Substitutions in a minibinder against ribulose-phosphate 3-epimerase

The target, ribulose-phosphate 3-epimerase from Liquorilactobacillus hordei: MISNIYPSILDANPIQLPKLLADFKNNGVRGLHVDVMDGVYVPTIGFSEKFVKWLSQNTEFYLDLHLMVTDSEKVIEFFSGINIGGITIHLNTSTNLFYVVDHLKKLGINPGVALNPEENPELIKPLLPFLHHVLVMTANPGRPSHGVIPEMTQKISWLKEYRKEHNLKFKIQTDGGVAANNAGMLKMAGCDEFISGGYLIKATNLKKNLELLSEVIS

The starting binder, 66 residues long: MTPYDFLRYAVDEGFSVAEMYILLMIWAAQRGIDITVDDFKKLLKEVLAEMGLDSDVDFDFDDDDN

Predicted structure:
């Protein structure tokens, strides 16, 4: 059972996605990373909210939603009363971030905040005690990537040390270019959960790529 | 419920063509129903036509992004 790797389905070919989901389940993957994008916060439009709702109701995956939207409160309300595992929002998508985090907790949804490459983790220090997870973007959100920005390990390490110093429990996630050849570095820096897209979705041999990734982060 | 009925539901809900394909294939697999890409295309055109909608839909499923 694989609980610390979340395949990102953003770039999946629709023809291949049903088989990919079956293959993830058969290889013991518990959760999916699902990008919800509005075409305004990032230049791409992702899967609809109704598609995500359907997956929640018709599959057994833990759904880890990444909202790249300008109005996170509006999008979150669509998922009220739906079994969603976690929701990650970006800074500046709500003028009342503490309220949004608390609201997610009341809905039974694991709340998280994303840090874009240019964003300092000190910006979210007051939120850290209330978060389930922090997502460190290791590539630009909503855009193609060709590897991990290695300097982002400094944020991962800062978060790990801050968490230890203050006896906090949030998980540290990474997304953007994650593959077997770089995930070991992310693990050593303090990453707990690994979001991987193209390395898994476009794999010639998915089982092999899952095994390699699992080995380097174990 | 048949694959045709499921697609009517999906069209009425406003799913995109790609989303409808994914939903139908998951739904059908869970019920042991074998549906090809060509089956999907034919069914969707029939559903759209019956509902009085534009059935001349562009399917980008053959696009090779590799």
């Amino acid at each position: 059972m694989i609980s610390n790797i979340y395949p990102s389905i953003l770039d999946a070919n629709p023809i291949q996605l049903p088989k990919l989901l079956a293959d993830f389940k058969n290889n013991g993957v518990r959760g999916l990373h699902v990008d919800v994008m509005d075409g305004v916060y990032v230049p791409t439009i992702g899967f609809s909210e109704k598609f995500v709702k359907w997956l929640s109701q018709n599959t057994e995956f833990y759904l880890d939603l990444h909202l790249m939207v300008t109005d996170s409160e509006k999008v979150i309300e669509f998922f009220s009363g739906i079994n969603i595992g976690g929701i990650t929002i970006h800074l500046n998508t709500s003028t009342n971030l503490f309220y949004v985090v608390d609201h997610l907790k009341k809905l039974g949804i694991n709340p998280g905040v994303a840090l874009n490459p240019e964003e300092n983790p000190e910006l979210i220090k007051p939120l850290l005690p209330f978060l389930h997870h922090v997502l460190v973007m290791t590539a630009n959100p909503g855009r193609p990537s060709h590897g991990v920005i290695p300097e982002m390990t400094q944020k991962i390490s800062w978060l790990k040390e801050y968490r230890k110093e203050h006896n906090l429990k949030f998980k540290i996630q990474t997304d953007g270019g994650v593959a077997a050849n770089n995930a070991g570095m992310l693990k050593m820096a303090g990453c707990d959960e690994f979001i991987s897209g193209g390395y898994l979705i476009k794999a010639t041999n998915l089982k092999k790529n899952l095994e390699l990734l699992s080995e380097v982060i174990s | 419920m048949t694959p045709y009925d499921f697609l009517r539901y999906a069209v009425d809900e406003g799913f995109s063509v790609a989303e409808m394909y994914i939903l139908l294939m998951i739904w059908a697999a869970q019920r042991g129903i074998d549906i090809t890409v060509d089956d999907f295309k034919k069914l969707l055109k029939e559903v759209l036509a019956e509902m009085g909608l534009d059935s001349d839909v562009d399917f980008d499923f053959d696009d090779d992004d590799n």

The site was a largely helical surface of the target. On one side lay Pro14, Ile15, Leu17 and Pro18, a nonpolar patch bordered by Gln16, Lys19, Leu21 and Ala22. On the other, a loop carrying Phe47 and Ser48 led into a helix bearing Lys50, Phe51, Trp54, Leu55 and Asn58. The starting binder laid its second helix across both, with further contacts from its first helix and its loops.

All the structures and effects described here were computed, and none was measured. Each round made one substitution in the binder and compared the result with the current lead, initially the starting design.

1. Gly14→Met was predicted to be harmful to binding. The binder's Gly14 sat in the loop between its first and second helices and only grazed the target's Lys50, and methionine did no more than that. The contacts did not explain the loss, though glycine can adopt backbone angles that strain other residues, and this turn may have needed that freedom.

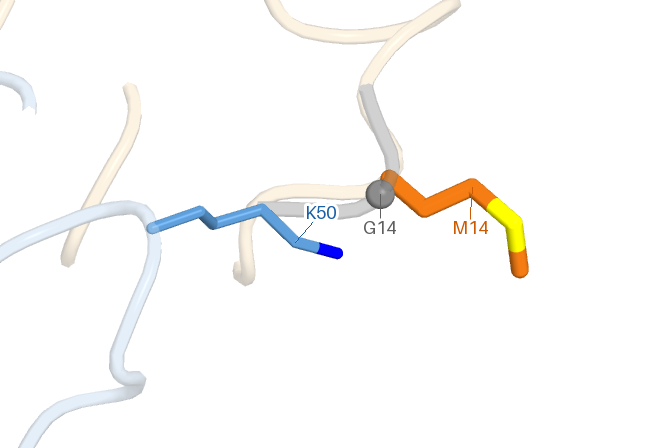
Gly14→Met near the target's Lys50, with the old side chain in gray, the new one in orange and target residues in blue. In every panel, a dashed line is a polar contact in that particular model; a bond that most other predictions lack is treated as absent in the text.

2. Val37→Phe left the modelled affinity about unchanged. Valine, in the binder's third helix, just brushed the target's Ile15, whereas the larger ring packed against it. A nonpolar partner suits an isoleucine, but this extra contact brought no clear return, and the lead kept its valine.

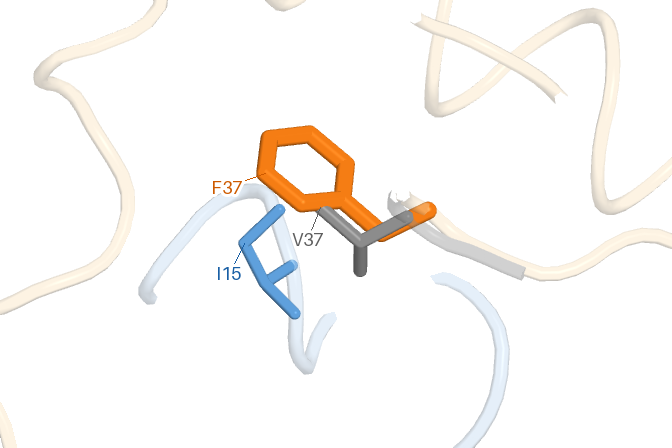
Val37→Phe beside the target's Ile15.

3. For Ala18→Trp, binding was expected to fall sharply. Alanine, in the second helix, had rested against the target's Pro14, and tryptophan reached both Pro14 and Ile15. Elsewhere the binder's Tyr21 lost its contact with Pro14, while its Ile26 picked up the target's Leu21. I would infer that the indole was too bulky for a close approach and disturbed the seating of the helix, so that touching more of the target meant a poorer fit.

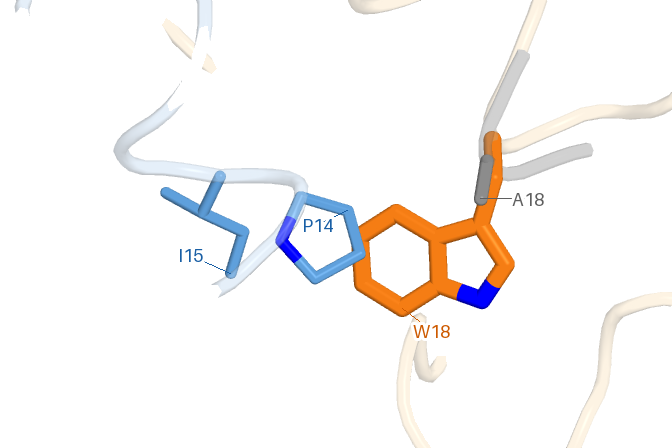
Ala18→Trp with the target's Pro14 and Ile15.

4. Ala29→Met made for a better predicted binder. Alanine, toward the end of the second helix, had made no consistent contact, but methionine reached the target's Pro18, and the binder's Val37 now settled against Ile15 as well. A long, flexible, nonpolar side chain is well suited to covering a proline ring, and it probably extended the buried patch without crowding it. This variant became the current lead.

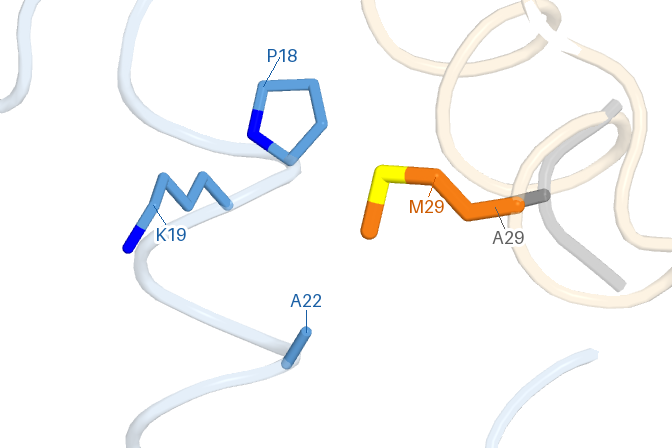
Ala29→Met with the target's Pro18, Lys19 and Ala22.

5. In the predictions, Phe15→Ser was severely harmful. From the loop just before the second helix, the binder's phenylalanine had lain against the target's Lys50 and Phe51, where a ring can pack on both an aromatic neighbour and the aliphatic stem of a lysine. With serine, the binder could not be placed reliably on the target. The likely cause was the loss of that broad nonpolar surface.

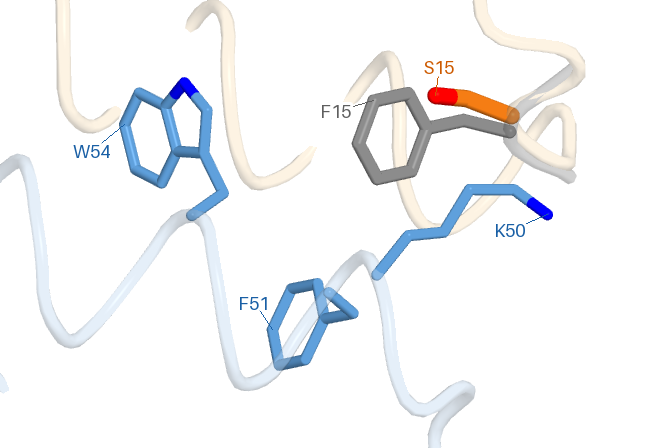
Phe15→Ser, with the variant laid onto the earlier design's pose, beside the target's Lys50, Phe51 and Trp54.

6. Glu19→Met greatly lowered the predicted affinity. The glutamate, in the second helix, had hydrogen-bonded to both the backbone and the side chain of the target's Ser48 while lying against Phe51. The methionine variant had no trustworthy bound arrangement. Methionine has similar reach but cannot replace a carboxylate as a hydrogen-bond acceptor, which suggested that these bonds helped fix the binder's position.

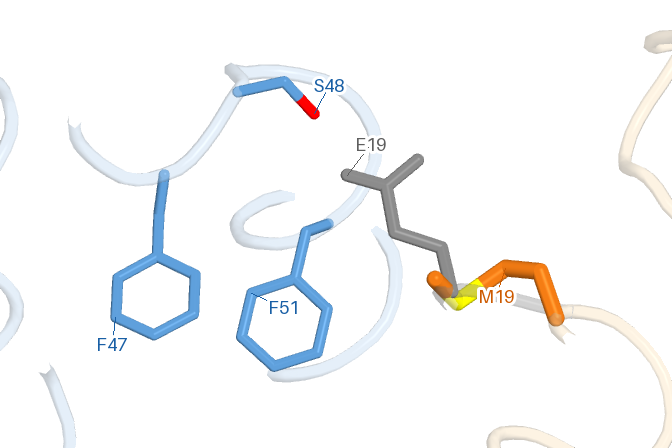
Glu19→Met with the target's Phe47, Ser48 and Phe51.

7. With Leu23→Val, the expected binding rose. Leucine and valine both packed from the second helix against the target's Phe51 and Trp54, so the partners at this position stayed the same. The difference appeared nearby, where the binder's Phe15 gained a contact with Trp54. The shorter side chain may have left room for those rings to come together. The current lead now carried both Val23 and Met29.

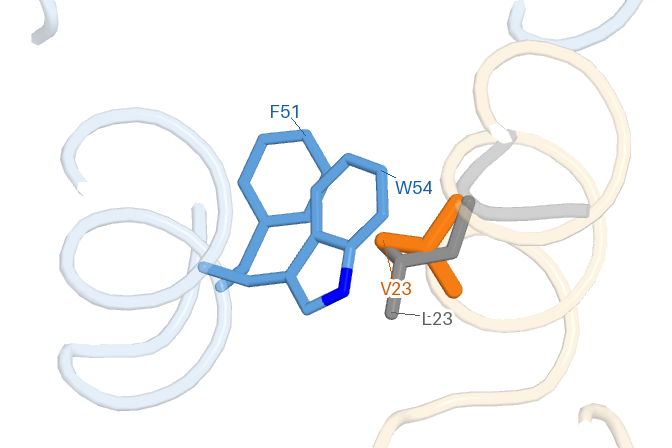
Leu23→Val against the target's Phe51 and Trp54.

8. Tyr21→Val gave an essentially unchanged binder in the model. In the current lead this second-helix tyrosine touched the target's Pro14 and Ile15, and valine reached the same residues. A modest nonpolar group appeared to be enough there, with little owed to the ring or its hydroxyl. Tyr21 was retained.

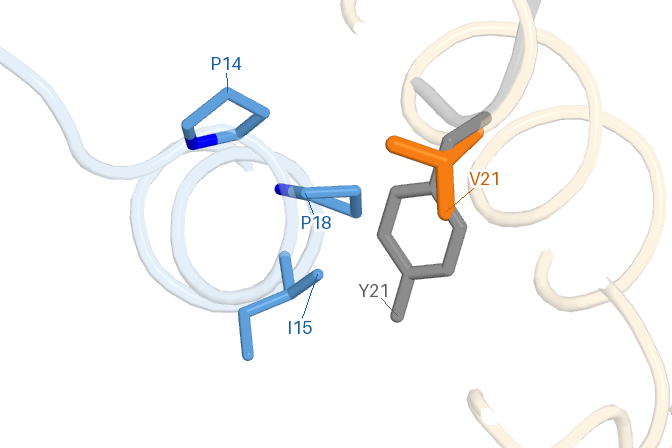
Tyr21→Val with the target's Pro14, Ile15 and Pro18.

9. Phe15→Asn was computed to be very damaging to binding. By now the loop phenylalanine contacted the target's Trp54 along with Lys50 and Phe51, and replacing it again left the docking uncertain. Asparagine is larger than serine and has a planar end, but a polar amide was apparently no substitute for a hydrophobic ring.

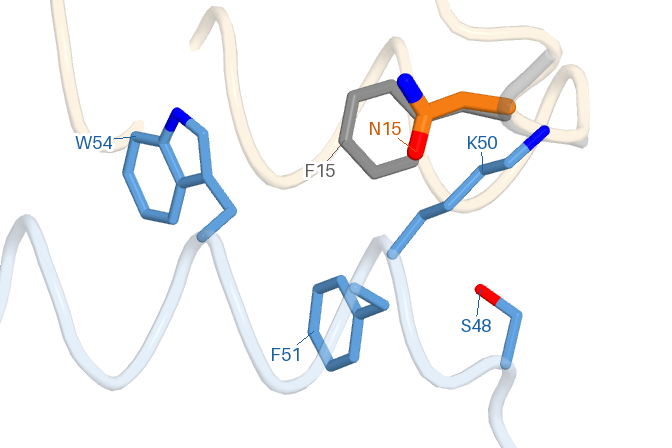
Phe15→Asn near the target's Ser48, Lys50, Phe51 and Trp54.

10. Glu13→Arg lowered the modelled affinity. This residue in the binder's first helix made only glancing contact with the target's Lys50, before and after the change, so packing offered no explanation. Charge might: the substitution put a positive group near the lysine where a negative one had been, and electrostatic effects extend beyond direct contact.

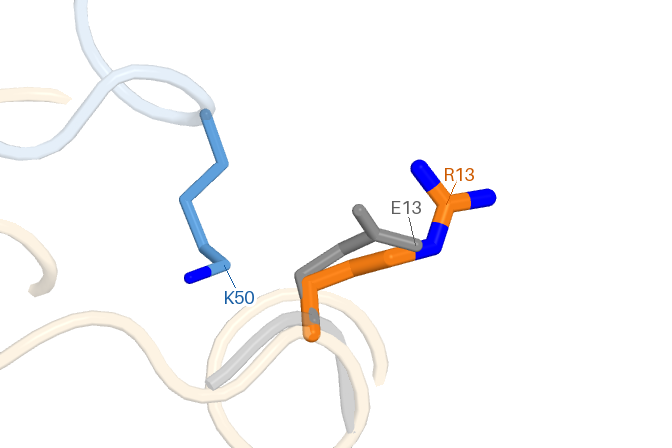
Glu13→Arg near the target's Lys50.

11. For Ile26→Val, predicted binding dropped steeply. Valine, one methylene smaller, still touched the target's Pro18 and Trp54 from the second helix, but the surroundings changed. The binder's Phe6 and Tyr9 both lost contact with Trp54, and its Gln30 lost a hydrogen bond to the backbone of the target's Asn58. A new contact between the binder's Phe61 and the target's Pro14 did not compensate. Isoleucine probably filled the space between the two sides of the site in a way that kept its neighbours in position.

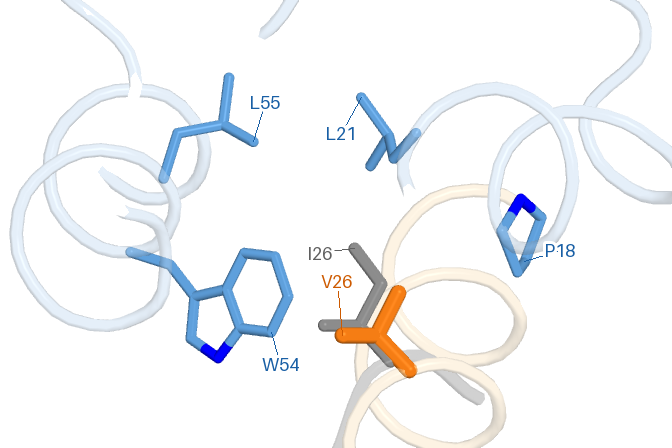
Ile26→Val among the target's Pro18, Leu21, Trp54 and Leu55.

12. Phe61→Glu made for a binder of about the same predicted strength. The phenylalanine, in the binder's C-terminal loop, had rested on the target's Ile15, and glutamate kept no lasting contact. The binder's Phe59 took up a position against Ile15 instead, which may be why losing the ring cost so little. The current lead stayed as it was.

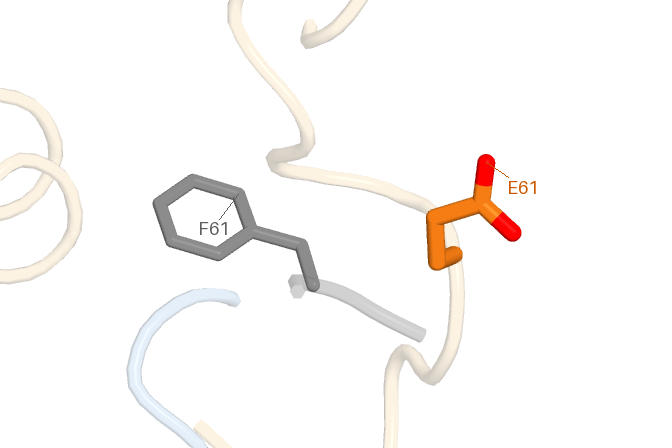
Phe61→Glu, with the old binder laid onto the new pose and no target residue close enough to be drawn.

13. Phe61→Leu was inconsequential for computed binding. Leucine simply took over the contact with the target's Ile15, as one nonpolar side chain often can for another. Taken with the glutamate result, this suggested a forgiving position, and Phe61 remained in the lead.

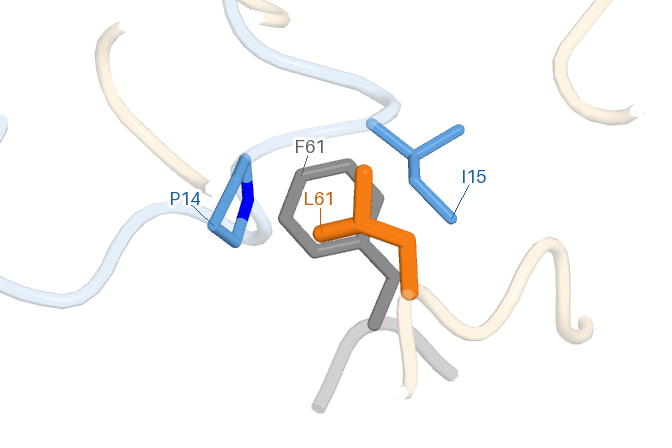
Phe61→Leu with the target's Pro14 and Ile15.

14. Phe15→Glu cut the expected affinity drastically. A carboxylate could in principle pair with the target's Lys50, but without the ring that had packed on Lys50, Phe51 and Trp54, no dependable complex emerged. Serine, asparagine and glutamate differed in size and charge yet fared alike, pointing to lost hydrophobic packing as the common cause.

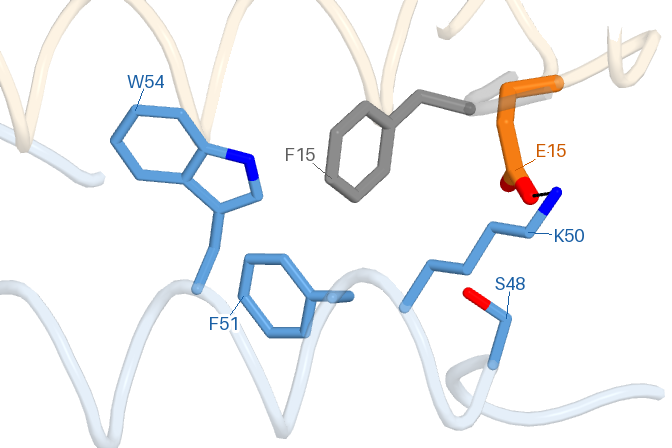
Phe15→Glu near the target's Ser48, Lys50, Phe51 and Trp54.

15. With Met29→Tyr, modelled binding fell a long way. Methionine had reached from the second helix to the target's Pro18, whereas tyrosine held no stable contact. The original alanine had also lacked that contact, so its loss may not be the whole story. Possibly the rigid, bulky ring could not be accommodated where methionine could bend to fit. Met29 stayed.

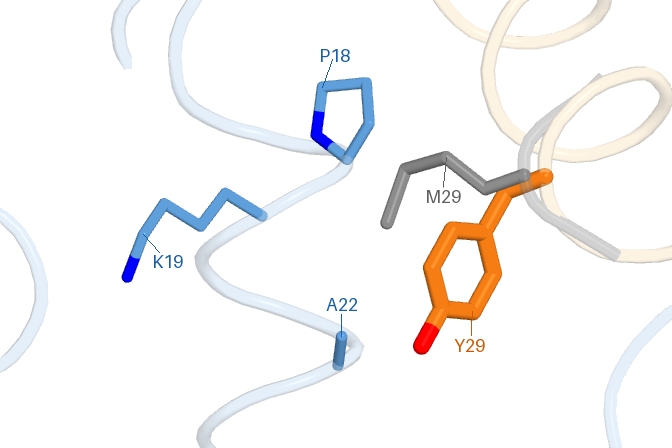
Met29→Tyr with the target's Pro18, Lys19 and Ala22.

16. Ile26→Leu made for a worse binder in the predictions, though the drop was smaller than with valine. Leucine kept the contacts with the target's Pro18 and Trp54 and added Leu21, so the contacts alone did not account for the loss. It has the volume of isoleucine but branches farther from the backbone, while valine has the same branch point but less volume. The position seemed to need both size and shape, and Ile26 was kept.

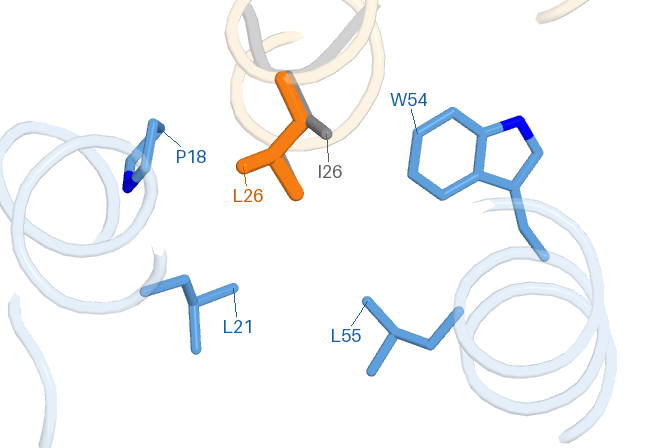
Ile26→Leu among the target's Pro18, Leu21, Trp54 and Leu55.

The best design overall was the lead from round 7, carrying Leu23→Val and Ala29→Met. It was predicted to bind better than the starting design, and its interface was modelled with confidence.

Its sequence: MTPYDFLRYAVDEGFSVAEMYIVLMIWAMQRGIDITVDDFKKLLKEVLAEMGLDSDVDFDFDDDDN

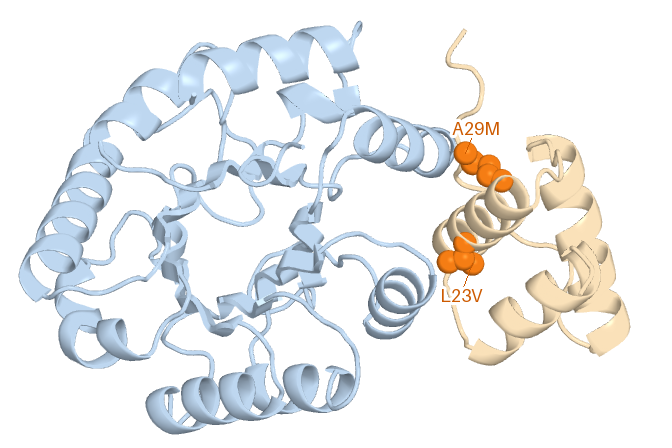
The whole final complex, with the target in pale blue, the binder in pale orange and the side chains that differ from the start as orange spheres.

For this target, the predictions favored a closely fitted nonpolar face with a polar anchor. The binder positions that appeared to carry the interface were Phe15, a large hydrophobic ring against the target's Lys50, Phe51 and Trp54; Glu19, a hydrogen-bond acceptor for the target's Ser48; and Ile26, whose particular shape fitted between the target's Pro18 and Trp54. Around them, the models preferred small alanine at binder position 18, compact valine at 23, and flexible methionine at 29 to reach the target's Pro18.

Binder positions 21, 37 and 61, near the target's Ile15, tolerated the substitutions tried. Other contacts in the final model went untested, including the binder's Ile22 on the target's Pro14, Leu17 and Phe51, and hydrogen bonds from the binder's Gln30 and Asp65 to the target's Asn58 backbone and Gln16, respectively.

The predictions argued against polar residues at binder position 15, giving up the carboxylate at 19, bulky aromatics at 18 or 29, and even conservative changes at 26. Near the target's Lys50, they also favored keeping the binder's Gly14 over methionine and its Glu13 over a positive charge. Throughout, how well a side chain fitted seemed to matter more than how much of the target it touched.